Antibody Fv substitutions against a bacterial ACT domain-containing protein

The target is a bacterial ACT domain-containing protein: MAKAKKAKQLFFMIPDKAGLLDTVTAALAAAKVNISAICAYGMNRQATFMMTTSSNAKAKKALAKDKIRAKEYDVIVVEMSNKPGALQKVARRIGEAKINIKYMYGTPGAGKSATCVFSTSNDAKAIRLINK

The starting binder is an antibody Fv: VH: EVKLVESGGGLVQPGGSLRLACATSGFDPDVDLISWVRQPPGKALEWLGFILKMFEDITTEYSASVKGRFTISRDNSQSSLYLQMNTLRAEDSATYYCARLPVFPPTPQSYWGQGTLVTVSA VL: DIVMTQSPSSLAVSAGEKVTMNCKSSQSVLDSLSGKNLLAWYQQKPGQSPKLLIYWASTRASGVPDRFTGSGSGTDFALTISSVQAEDLAVYYCKQAKGLTTFGGGTKLEIK

Computed backbone of the complex, before any changes:
């Protein structure tokens, strides 16, 4: 049911200004890069973006045209059914193994599946447990 | 294993200068955001400013209370941070902390040093 | 700058009692990009560095007991301790990060 794999999350922080989300998403759209999950927020006059994409290489190139340099971090991408309790089952498996979830975010799918991104204290073990 | 250790506090005369250091370890070499926060004895915490490193890009911001008098910088190794304090006043007497305040979601944790005491007295 | 006002400045209660302390911001701390209130609560025990309790107004940090509850939105926020323990003796600070970070003046909690 749930399927987990290693992935690289893009991360960048830049000065916050009006229209920044539009600028970022437009740059990726123009490069034909799909965003599979995104988390963005403003804090201390800085905007933070985290996302998984269909091609990080193309995304980084597109962002560089706007003078945005992104860092990649190791994460787990988990595809699961878009049913009640699907996320709770994944979180329970990780928690029972005493693996700490550092953070997560997700995109509820319009279709039959949802994508969640996890950063954990032991990603390799978490993947094995989720894929059982 | 994020760790921050402040040093350089001490007794200084009004109008003098002092440079505090913050030794960091366990931080990402390409990205960090570190704040300085002070607390006068028996009083509230006061955020002073931050230094953000995003690869080669360095951004600083300061509270109005210290802007123009205090400067946050990094050394060439980029494993240590500094707070240069100029034109010190009695009201600058405080324990000074360097801290990584939460940048959620990638770091929902906060990390603080133990603090270093600065006393400004005539 | 966003001014944070905490009340009361101090209070004393017996162990097991419920306490609520308040934090008011001079402006909304809602981040339109995330939809989150950028409001945190810190606990500072005597002689210690501050410790994060609550972020996003109501989310407990890892390892924080569930007797600590954050609530509120916009400009009005509260921290509730449902059954105060002896180890909760501390000063509690609210902090916003919508603008440049500012702390409230603190609420000192004493245990009788």

The site lies mostly on the target's strands. In the starting design, the heavy-chain loops cover target F11, M13 and M50 and form salt bridges with target R69 and K71, while the light chain meets the target from Y41 to R45. Numbering is sequential along each chain, not by an antibody scheme. All structures and outcomes here are computed, and none has been checked by experiment.

The first mutant carries heavy-chain D30E in CDR-H1, where the aspartate forms a salt bridge with target K71. Computed binding is essentially unchanged, and the starting design remains the running best. Glutamate makes the same bridge, so the extra length seems to add nothing.

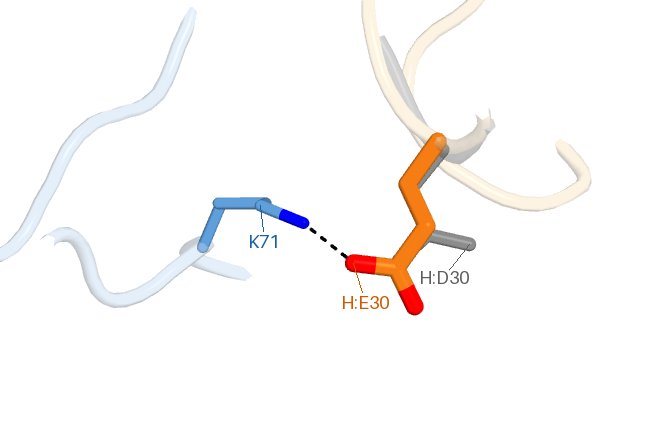
Heavy-chain D30E beside target K71, with the old side chain in gray, the new one in orange and target residues in blue. Dashes in these pictures mark polar contacts in a single prediction; only those that persist from model to model count as bonds in the text.

Heavy-chain M54F replaces a CDR-H2 methionine that rests on target F11 and F12. The result is a predicted gain, and this mutant becomes the running best. The pose shifts, seating the ring among target F11, M50, Y73 and Y103, while heavy-chain D28 moves its salt bridge from target K71 to K102. A flat ring probably fits this largely aromatic patch better than a flexible chain does.

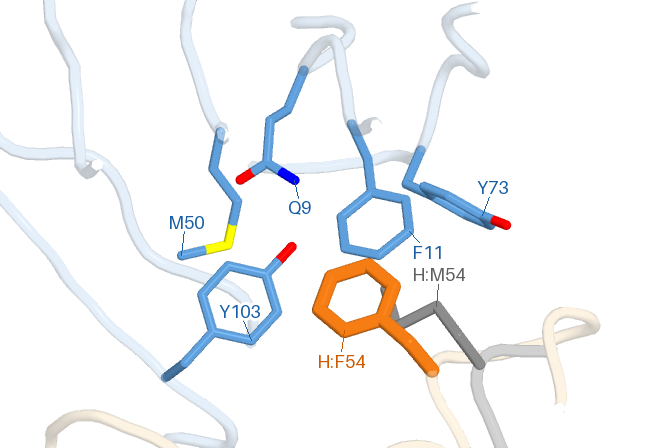
Heavy-chain M54F among target F11, M50, Y73 and Y103, with the old binder laid onto the new pose.

In CDR-L1, light-chain L33G removes a leucine nestled among target L21, A40, Y41, A47 and F49. The calculation disfavors it, so leucine stays. Glycine only grazes target A40, presumably leaving a hydrophobic pocket empty, and it may also loosen the loop.

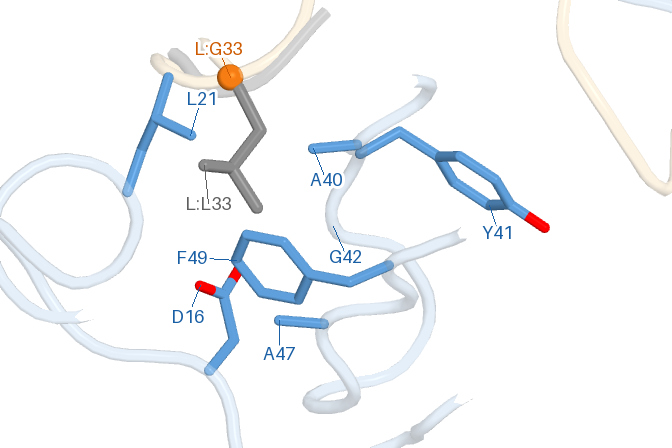
Light-chain L33G with target L21, A40, Y41, A47 and F49.

Heavy-chain P105F changes a CDR-H3 proline that, in the current pose, only brushes target M104. Computed binding goes up, and the substitution is carried forward. The phenylalanine lies against target C39 and Y41, and the pose moves again, taking heavy-chain D28 and D30 out of contact with target K102. The larger side chain likely covers strand surface that proline had stopped reaching.

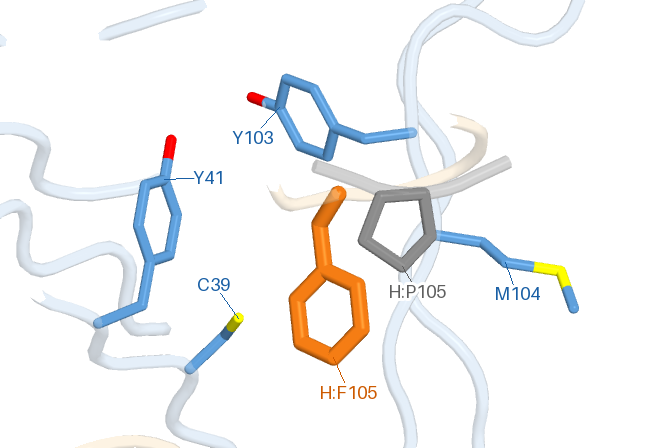
Heavy-chain P105F with target C39, Y41, Y103 and M104.

Light-chain L100R puts arginine in place of a CDR-L3 leucine that leans on target R45. There is no clear predicted gain or loss, and the running best stands. The arginine still lies along target R45, bringing like charges close together. Its packing may offset the repulsion, though the contacts do not settle this.

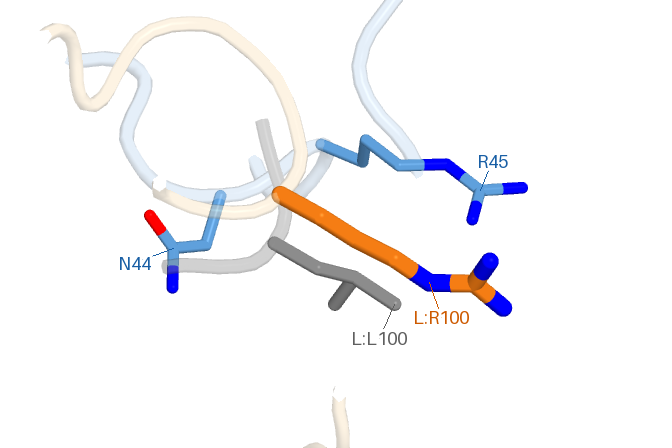
Light-chain L100R with target N44 and R45.

Heavy-chain F104Y adds a hydroxyl to a CDR-H3 ring in marginal contact with target Y41. The calculation has no real preference, so phenylalanine is retained. Tyrosine settles against target Y103, a contact that apparently brings little net benefit.

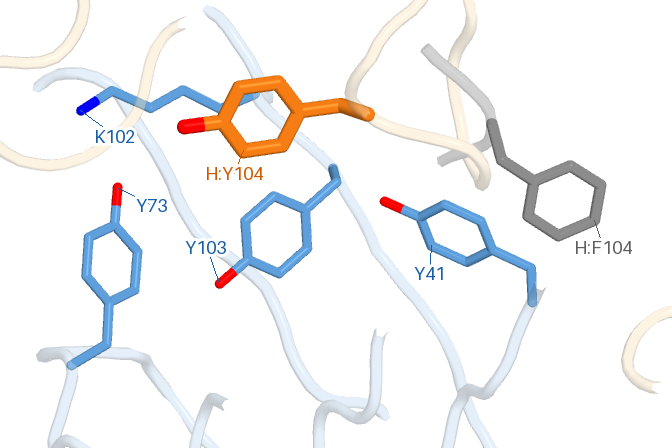
Heavy-chain F104Y with target Y41, Y73, K102 and Y103, the old binder overlaid on the new pose.

In CDR-H1, heavy-chain V31M lengthens a side chain that sits on target F11. This mutant is expected to bind about as well as the running best and is not kept. Methionine reaches target K102 and Y103, and heavy-chain D30 regains a salt bridge with target K102, but heavy-chain F54 loses touch with target F12 and M13. These changes may roughly cancel.

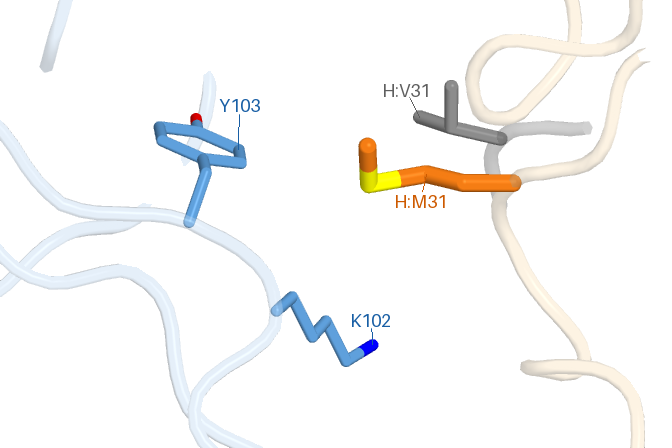
Heavy-chain V31M with target K102 and Y103, the old binder overlaid on the new pose.

Heavy-chain D57F exchanges a CDR-H2 aspartate, salt-bridged to target R69, for an aromatic ring. It is favored by the calculation and joins heavy-chain M54F and P105F in the running best. The ring covers target F11 and M13, and in the shifted pose heavy-chain D28 and D30 both pair with target K102. Burying nonpolar surface is plausibly worth more here than the old salt bridge, though the rearrangement may also contribute.

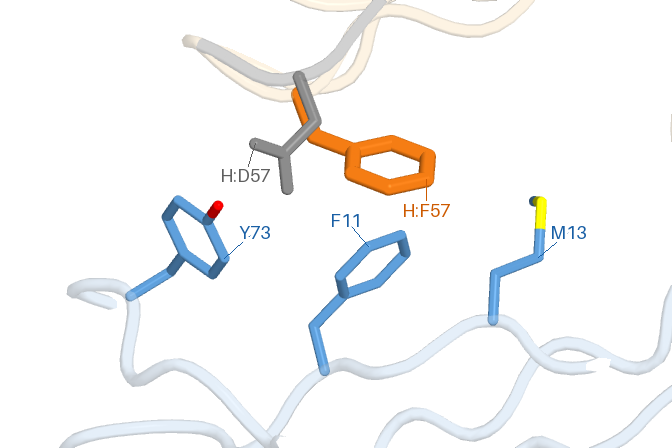
Heavy-chain D57F with target F11, M13 and Y73, the old binder laid onto the new pose.

Heavy-chain F104I substitutes a branched aliphatic side chain for the ring, which now rests on target Y41. Computed binding holds about level, and the running best is unchanged. Isoleucine meets the same tyrosine, suggesting that this contact does not require an aromatic partner.

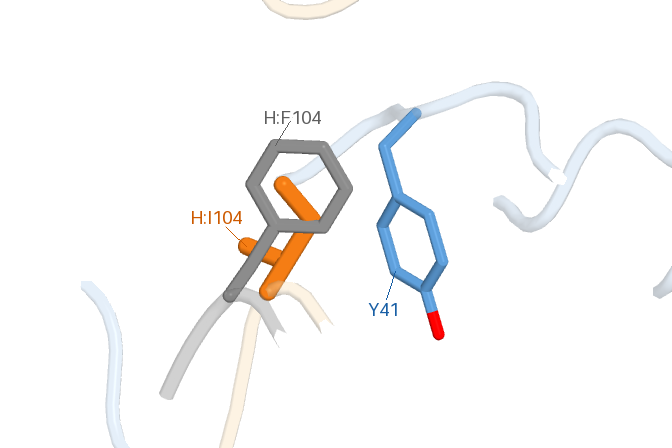
Heavy-chain F104I beside target Y41.

Heavy-chain F54S places a small polar residue where phenylalanine contacts target F11, M50, Y73 and Y103. The predicted loss is large, and phenylalanine stays. Serine makes only glancing contact with target M13, and the pose shifts, with heavy-chain D28 leaving target N100 and K102. Taken with the methionine comparison, this suggests that a bulky ring here both fills the patch and helps set the orientation of the Fv.

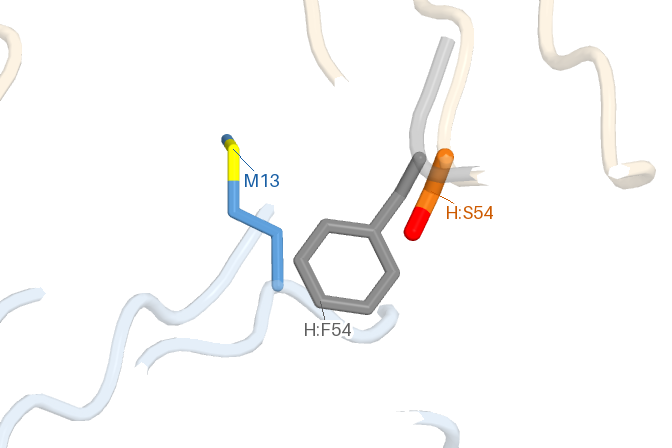
Heavy-chain F54S near target M13, with the old binder superposed on the new pose.

Light-chain L100M swaps the leucine lying on target R45 for methionine. The calculation rates the two about equally, so leucine is kept. Methionine touches target N44 as well as R45. Since leucine, arginine and methionine fare alike, some aliphatic length may be all this position uses.

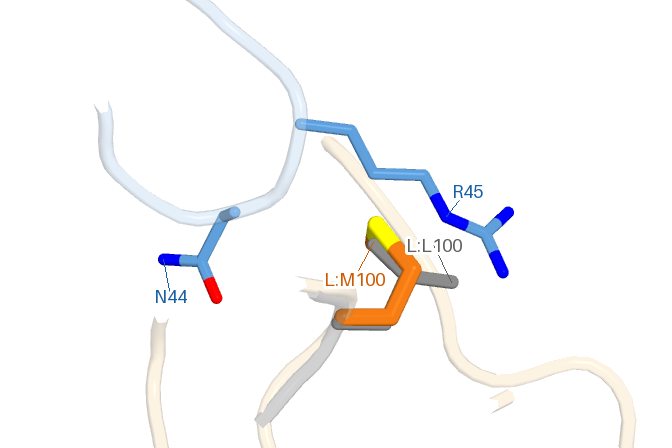
Light-chain L100M with target N44 and R45.

Next to it in CDR-L3, light-chain G99S adds a side chain to a glycine that skims target N44 and R45. Computed binding goes down, and the substitution is dropped. Serine keeps only a faint contact with target R45, which does little to explain the result. The loop may need a backbone shape that glycine adopts more easily.

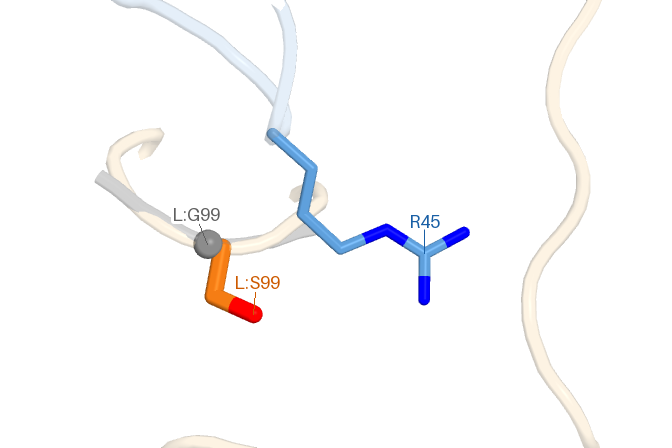
Light-chain G99S beside target R45.

Heavy-chain F50G removes a CDR-H2 ring that lies against target N44. The mutant is expected to be a weaker binder and is set aside. Glycine has no stable contact with the target, and heavy-chain F54 and F55 change some of their partners. The ring probably braces its own loop as well as touching the target.

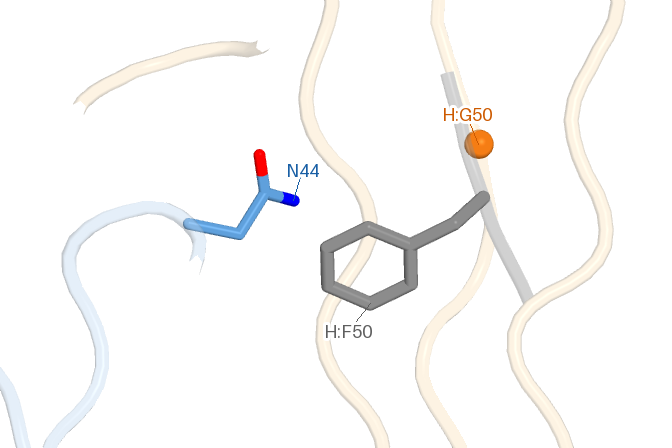
Heavy-chain F50G beside target N44.

Also in CDR-H2, heavy-chain F55S replaces a ring that spans target Y73 and K102. This is a predicted loss, leaving the running best as it is. Serine still meets target Y73 but not K102. Heavy-chain D28 loses its salt bridge with target K102, and heavy-chain E56 its polar bonds to target K71 and Y73, so the ring may help hold these neighbors in place.

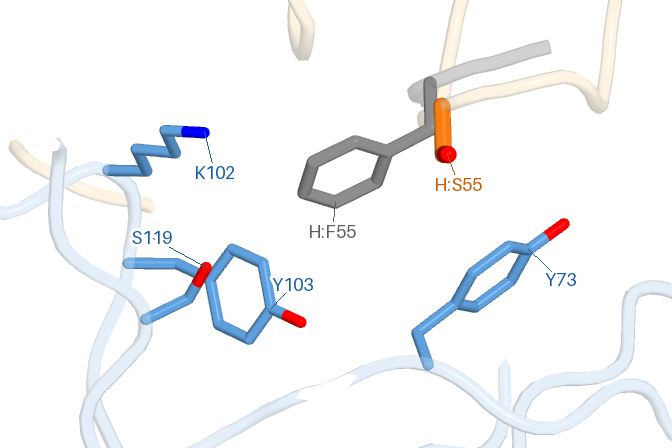
Heavy-chain F55S with target Y73, K102, Y103 and S119.

Heavy-chain F104L puts leucine in place of the ring on target Y41. Computed binding hardly moves, and phenylalanine remains. Leucine keeps that contact. With tyrosine and isoleucine also neutral, the position seems to accept a range of large, mostly nonpolar side chains.

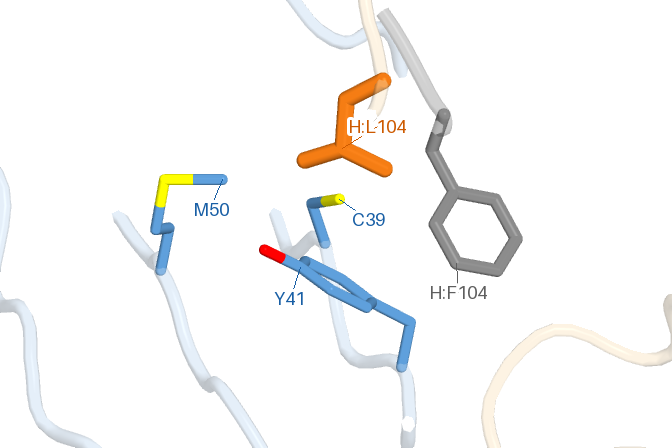
Heavy-chain F104L with target C39, Y41 and M50.

The overall best design carries heavy-chain M54F, D57F and P105F. It is expected to be a far stronger binder than the starting Fv, and its interface is predicted with confidence. Its sequence is: VH: EVKLVESGGGLVQPGGSLRLACATSGFDPDVDLISWVRQPPGKALEWLGFILKFFEFITTEYSASVKGRFTISRDNSQSSLYLQMNTLRAEDSATYYCARLPVFFPTPQSYWGQGTLVTVSA VL: DIVMTQSPSSLAVSAGEKVTMNCKSSQSVLDSLSGKNLLAWYQQKPGQSPKLLIYWASTRASGVPDRFTGSGSGTDFALTISSVQAEDLAVYYCKQAKGLTTFGGGTKLEIK

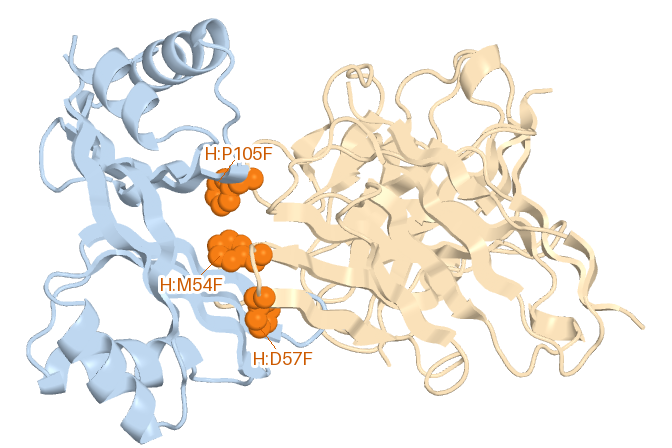
The final complex, with the target in pale blue, the binder in pale orange and the side chains that differ from the start as orange spheres.

Against this target, the predictions favor large hydrophobic side chains across the strands. The clearest case is phenylalanine at heavy-chain 54, against target F11, M50, Y73 and Y103. Phenylalanine is also favored at heavy-chain 57, over target F11 and M13, and at heavy-chain 105, by target C39. The calculation prefers keeping the rings of heavy-chain F50 and F55, light-chain L33 in its pocket by target L21 and F49, and glycine at light-chain 99.

Heavy-chain 30, 31 and 104 and light-chain 100 tolerate the substitutions tried, without predicted benefit. Salt bridges change partners as the pose moves and appear a less dependable guide than nonpolar packing. The changes to avoid, by these predictions, are shrinking the hydrophobic contact residues to glycine or serine and putting serine at light-chain 99.